# Interface changes in a minibinder against parvalbumin beta 2

The target was parvalbumin beta 2 from Actinopteri.

Target sequence: MAFAGILNDADITAALAACKAEGSFDHKAFFTKVGLAAKSPADIKKVFEIIDQDKSDFVEEDELKLFLQNFSAGARALSDAETKVFLKAGDSDGDGKIGVDEFGAMIKA

Starting binder sequence: SNHNYSEEEEERIIRRIMKEMAEIFRDVFAKYYNASEEELIRIMEKVIDAYLDNQGLPDYLFYRLYKLLMDKLEEMLKEKFQ

This is the structural model for those sequences.
Amino acid sequence: MAFAGILNDADITAALAACKAEGSFDHKAFFTKVGLAAKSPADIKKVFEIIDQDKSDFVEEDELKLFLQNFSAGARALSDAETKVFLKAGDSDGDGKIGVDEFGAMIKA
Amino acid sequence: SNHNYSEEEEERIIRRIMKEMAEIFRDVFAKYYNASEEELIRIMEKVIDAYLDNQGLPDYLFYRLYKLLMDKLEEMLKEKFQ
Repeated sequence: MAFAGILNDADITAALAACKAEGSFDHKAFFTKVGLAAKSPADIKKVFEIIDQDKSDFVEEDELKLFLQNFSAGARALSDAETKVFLKAGDSDGDGKIGVDEFGAMIKA
Repeated sequence: SNHNYSEEEEERIIRRIMKEMAEIFRDVFAKYYNASEEELIRIMEKVIDAYLDNQGLPDYLFYRLYKLLMDKLEEMLKEKFQ
């Protein structure tokens, strides 16, 4: 598990179960259920680095669409609508990307 | 939050949730096949709580579904560990 030592596997399982149905993903609820909302900025940064698979220091729309797959390879892709809402929440400067500071702010908002 | 579902709507909600949770139960039991009964109960309680919370149900329906799902969990645990 890529998140060993940061996130609890049971919390990941429960968070994924809660949003299994397409259209049911709410990023704020997910952050709470998966245990990210309670983490330090350092731990949030580590999670961001895992999600930022190409190490561009940014998460873009296509990576965000596959967000749940970072937590389980078999997880569904987000719908286009879910992805756009998620991106809009995290992309505070409107450049179509989410940086680590924006990611952290979205989780703590 | 308030009670605004007809009996017909309530039955549809219950049927949908029980059907979806049956699939989720099977997936979790498969994922944690080697877990102890105690560990599996702990995980499934987290799963049920997180799922029902995400549905935004009024309290009475939340607790009714919680009871139905815990009864189903008990049945599946007996089947697996008995």

All structures and binding effects described here were computed, and none was measured.

## Helix faces near target A14, K20 and K33

The first mutant combined E20->D in binder helix 1 with K46->F in helix 2. E20 had no stable target contact, while K46 lay against target A10 and formed a salt bridge with target D11. The modelled interface was essentially unchanged, and the starting design remained the incumbent. D20 grazed target A21 and F46 grazed target A14, suggesting that the lost salt bridge was dispensable here.

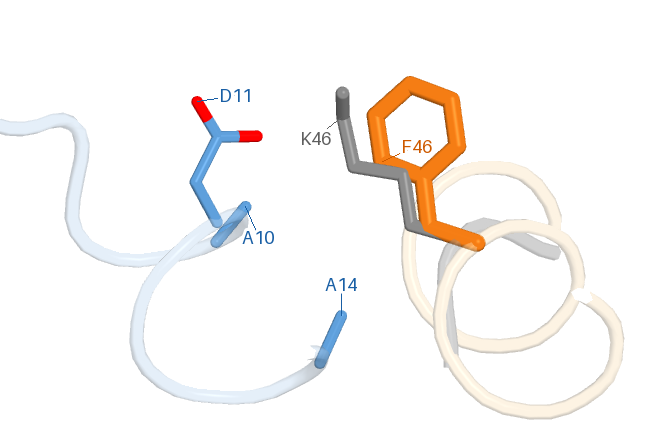
K46->F near target A10, D11 and A14, with the old side chain gray, the new one orange and target residues blue. Dashes in these pictures mark polar contacts in a single prediction; the text follows the consensus of the predictions, so the two can differ.

F62->W enlarged a helix 3 residue that had no lasting contact with the target. The modelled interface deteriorated. The mutant could not be placed reliably, and the contacts offered no explanation.

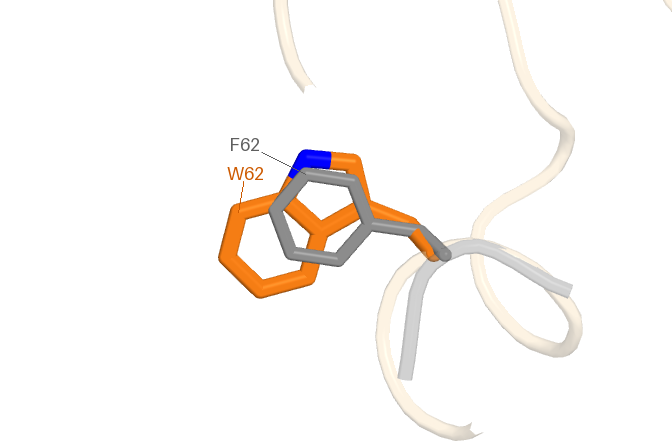
F62->W, with no target residue close enough to draw.

D53->H replaced the helix 2 aspartate that formed a salt bridge with target K33. This improved the modelled interface, and the mutant became the incumbent. H53 made no persistent target contact, so the contacts did not account for the gain.

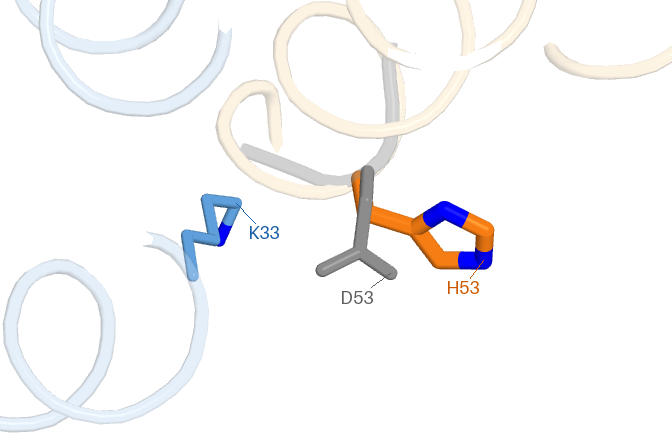
D53->H near target K33.

The next mutant carried E20->F, K31->Y and V47->F. In the incumbent, E20 brushed target K20 and A21, K31 paired with target D9 and hydrogen-bonded to target T13, and V47 rested on target A14. A large deterioration of the modelled interface followed. No dependable binding arrangement emerged. Losing the lysine's charge or crowding target A14 could have been responsible, but the changes were not separated.

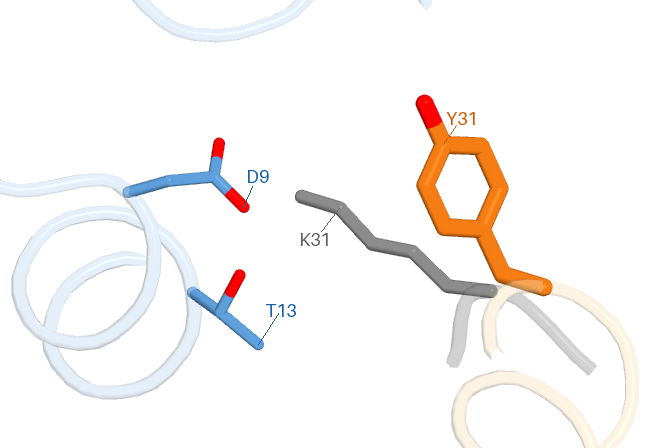
K31->Y laid onto the earlier design's pose, with target D9 and T13.

## Helix 1 and its flanking loops

E20->M was paired with the loop change Y33->P. Binder E20 lightly touched target K20 and A21, and binder Y33 had no regular target partner. The modelled interface deteriorated. M20 settled against target K20, P33 remained without a partner, and binder E23 lost its salt bridge to target K20. Either that loss or proline's restriction of the loop backbone may have contributed.

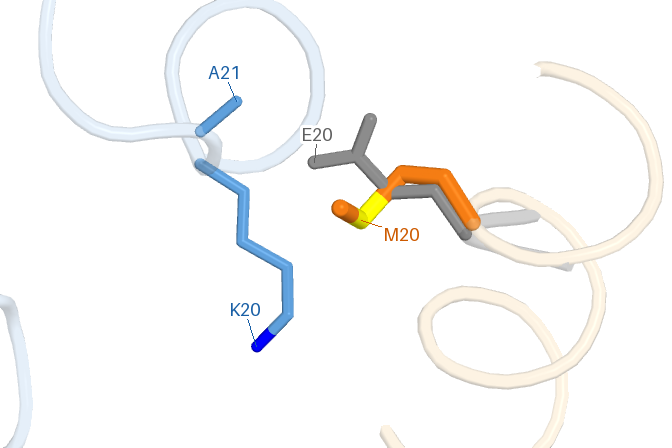
E20->M near target K20 and A21.

Y32->R altered the neighboring loop residue, which hydrogen-bonded to target D9 and T13 and lay against T13. The modelled interface deteriorated sharply, and the binder's placement became uncertain. Although arginine could in principle pair with target D9, the site appeared to favor tyrosine, whose rigid ring both covers surface and positions a hydroxyl for hydrogen bonding.

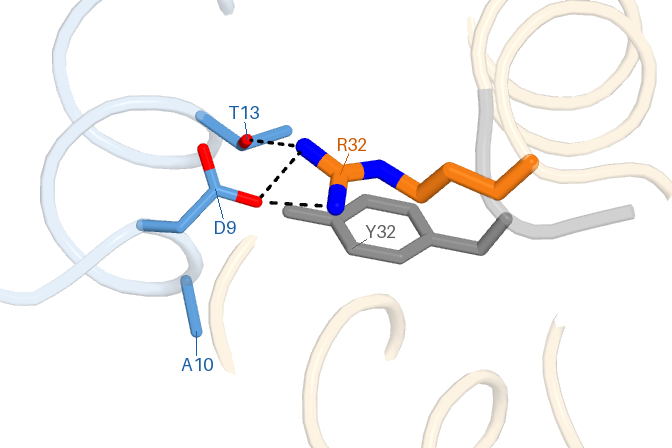
Y32->R near target D9, A10 and T13.

N4->V, E20->M and D27->E were introduced together. N4 had no stable target contact, E20 skimmed target K20 and A21, and D27 formed a salt bridge with target K20. The modelled interface improved, and all three changes entered the incumbent. V4 gained no partner, M20 lay against target K20, and E27 preserved the salt bridge. Methionine can cover a lysine's hydrocarbon stem while glutamate reaches its charged tip, a plausible benefit, although no single change could be credited. E20->M had now appeared in both a loss and a gain, so the accompanying changes evidently mattered.

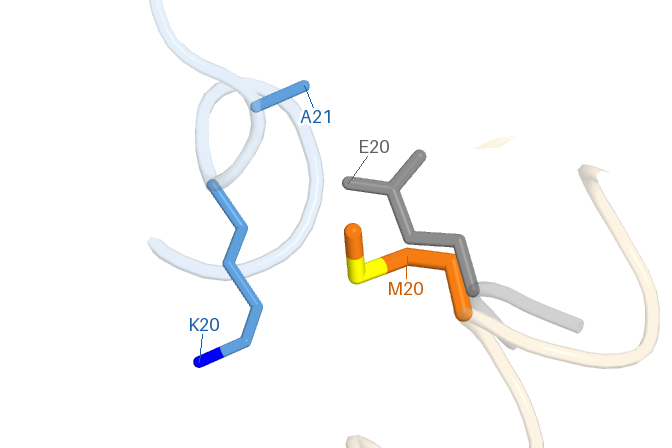
E20->M beside target K20 and A21.

## Side chains facing target A14, A17 and K33

I24->Y changed a helix 1 residue nestled against target A17 and K20. The modelled interface deteriorated greatly. No reliable pose was found, probably because the long, polar-tipped tyrosine did not fit a space suited to isoleucine.

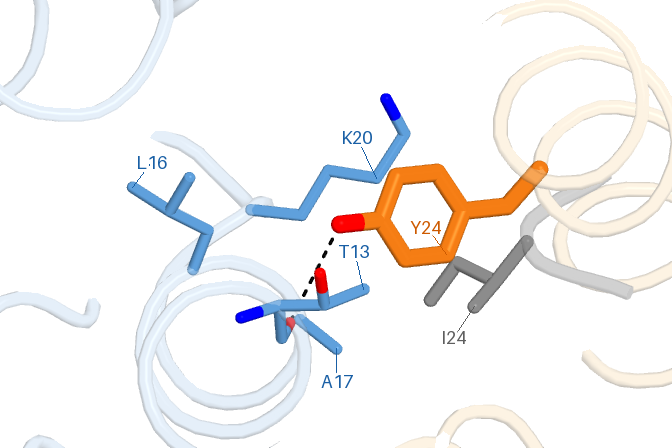
I24->Y near target T13, L16, A17 and K20.

In helix 2, V47->Y replaced the valine resting on target A14. The result was a severe deterioration of the modelled interface, with no well-defined complex. Alanine's short side chain lets a partner helix approach closely, so an aromatic ring may have held the helices apart. This would also fit the earlier mutant containing V47->F.

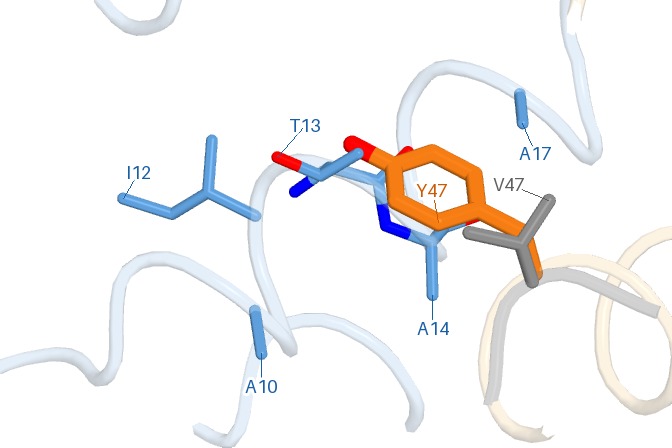
V47->Y laid onto the earlier design's pose, with target A10, I12, T13, A14 and A17.

H53->D restored the starting aspartate, alongside Y63->N in helix 3. Neither outgoing residue had a sustained target contact. The modelled interface improved, and both changes were carried forward. D53 regained the salt bridge to target K33, binder K46 added a contact with target A14, and N63 did not engage the target. The charge pair was a possible cause, but removing it had helped earlier, and this mutant could not distinguish its effect from that of N63.

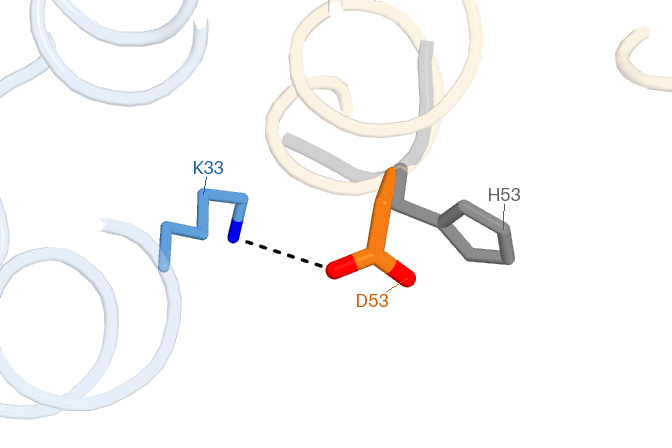
H53->D near target K33.

Another mutant combined E27->L, I43->P and A50->D. E27 formed a salt bridge with target K20, I43 just reached target A10, and A50 sat against target A14 and K33. The modelled interface deteriorated markedly, leaving no trustworthy pose. Each change had a plausible cost: leucine removed a charge pair, proline could disrupt helix 2, and aspartate put a charge into a snug site, despite the nearby target lysine.

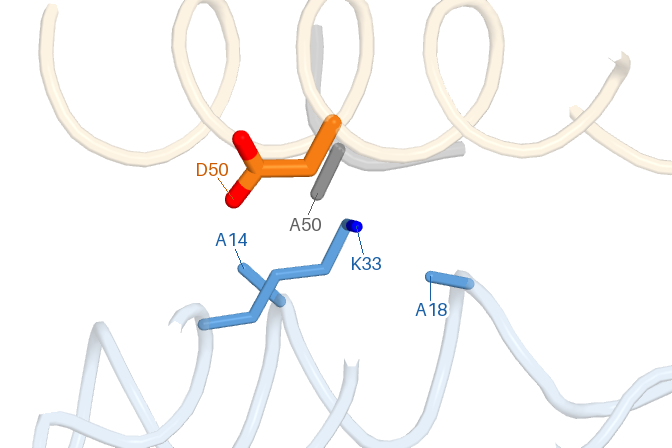
A50->D laid onto the earlier design's pose, with target A14, A18 and K33.

I24->K, A50->V and N54->Y came next. I24 contacted target A17 and K20, and A50 contacted target A14 and K33. N54, in helix 2, lay against target A18 and hydrogen-bonded to the backbone of target A18 and S24. The modelled interface deteriorated steeply, and the binder could not be positioned with confidence. Repulsion from target K20, crowding at binder position 50 and loss of the backbone hydrogen bonds were all candidate causes.

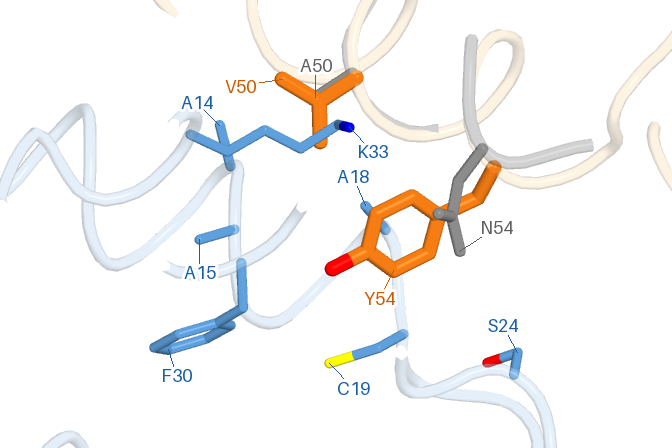
N54->Y and A50->V laid onto the earlier design's pose, with target residues including A14, A18, S24 and K33.

## Around the target lysines K20 and K33

M20->F exchanged the helix 1 methionine lying against target K20 for an aromatic residue. The modelled interface deteriorated. F20 contacted both K20 and A21 of the target, but packing was lost between binder E23 and target K20, and between binder K46 and target A14. The rigid ring may have gained its local contact by shifting the rest of the interface.

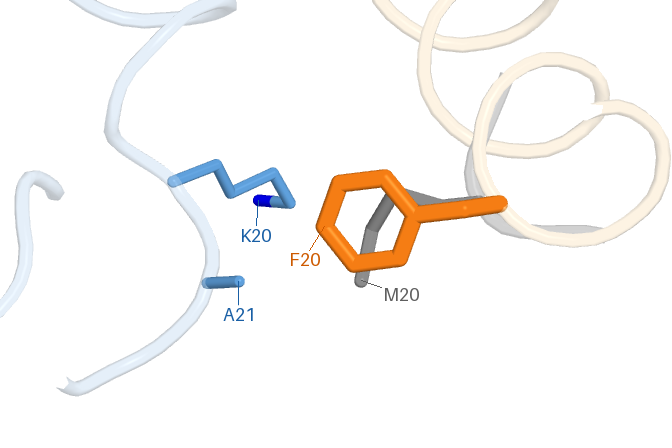
M20->F near target K20 and A21.

D53->H was then repeated on the current incumbent, again replacing the salt-bridge partner of target K33. This time the modelled interface deteriorated, and D53 was retained. H53 again found no steady partner. The single change showed that aspartate was favored in this background, plausibly for its charge. Its effect had reversed after the changes at binder positions 4, 20, 27 and 63, for reasons the contacts did not reveal.

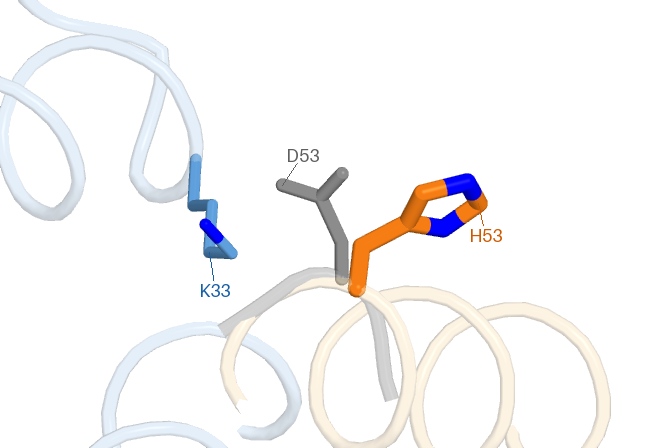
D53->H beside target K33.

## The target helix from D9 to A18

K31->Y, A50->Y and N54->M were combined. K31 made polar contacts with target D9 and T13, A50 abutted target A14 and K33, and N54 hydrogen-bonded to the backbone of target A18 and S24. The modelled interface deteriorated by a wide margin. Y31 only grazed target D9. Y50 kept alanine's partners and added a hydrogen bond to the backbone of target K33, M54 lay against target A29 and K33, and binder V28 met target T13. These new contacts apparently could not replace the polar interactions of K31 and N54, and bulk at position 50 may have added to the cost.

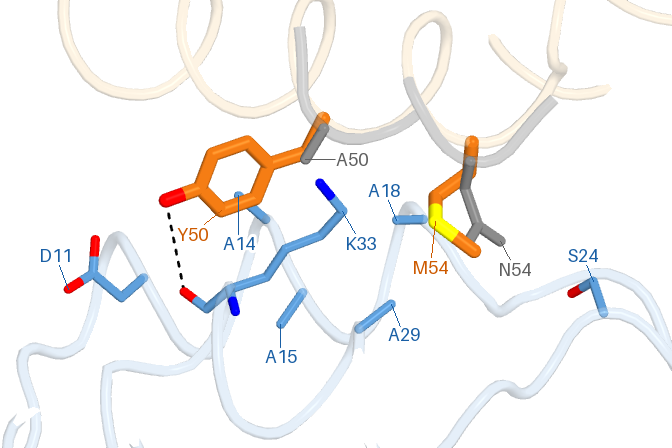
N54->M and A50->Y near target residues including A14, A18, S24, A29 and K33.

V47->F and A50->W enlarged two helix 2 residues that both rested on target A14, with A50 also touching target K33. The modelled interface deteriorated heavily, and no credible pose remained. As with the other mutants enlarging either position, a likely explanation was too little room between the helices.

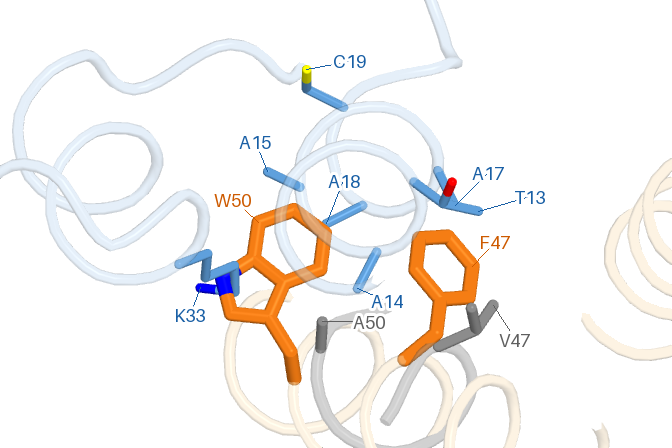
A50->W and V47->F laid onto the earlier design's pose, with target residues including T13, A14, A17, A18 and K33.

## The whole interface

The best design carried N4->V, E20->M, D27->E and Y63->N, with position 53 back at aspartate. Its modelled interface was greatly improved over the start and was predicted with confidence.

Final binder sequence: SNHVYSEEEEERIIRRIMKMMAEIFREVFAKYYNASEEELIRIMEKVIDAYLDNQGLPDYLFNRLYKLLMDKLEEMLKEKFQ

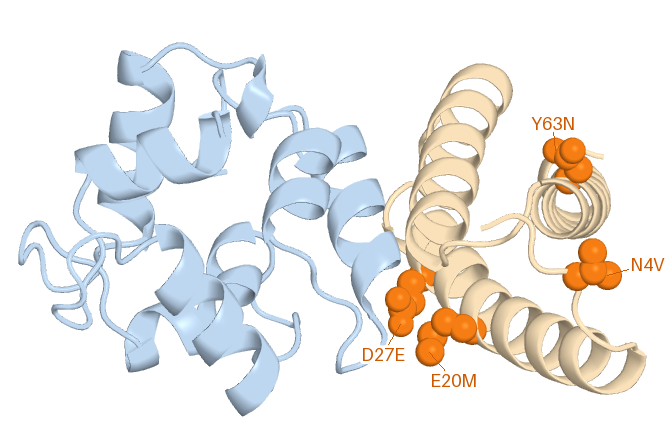
The final complex, with the target pale blue, the binder pale orange and side chains that differ from the start as orange spheres.

The predictions favored compact nonpolar side chains against the target's alanine-rich helix: binder I24 against target A17, and binder V47 and A50 against target A14. Binder Y51 covered target A18 but was never varied. Around this core, they favored keeping a lysine at binder position 31 and a tyrosine at 32 for target D9 and T13, and an asparagine at 54 for the backbone of target A18 and S24. The evidence for positions 31, 50 and 54 came only from combined changes.

Target K20 was best accommodated by a flexible methionine at binder position 20, with E23 alongside and an acidic residue at 27. Aspartate at binder position 53 suited target K33 in the final background, although histidine was preferred in the starting one. The salt bridge from binder K46 to target D11 seemed less important.

The predictions disfavored mutants with aromatic rings at binder positions 20, 24 or 47, larger residues at 50, arginine at 32, tryptophan at 62, or proline at 33 or 43. They also disfavored new contacts gained at the expense of established ones.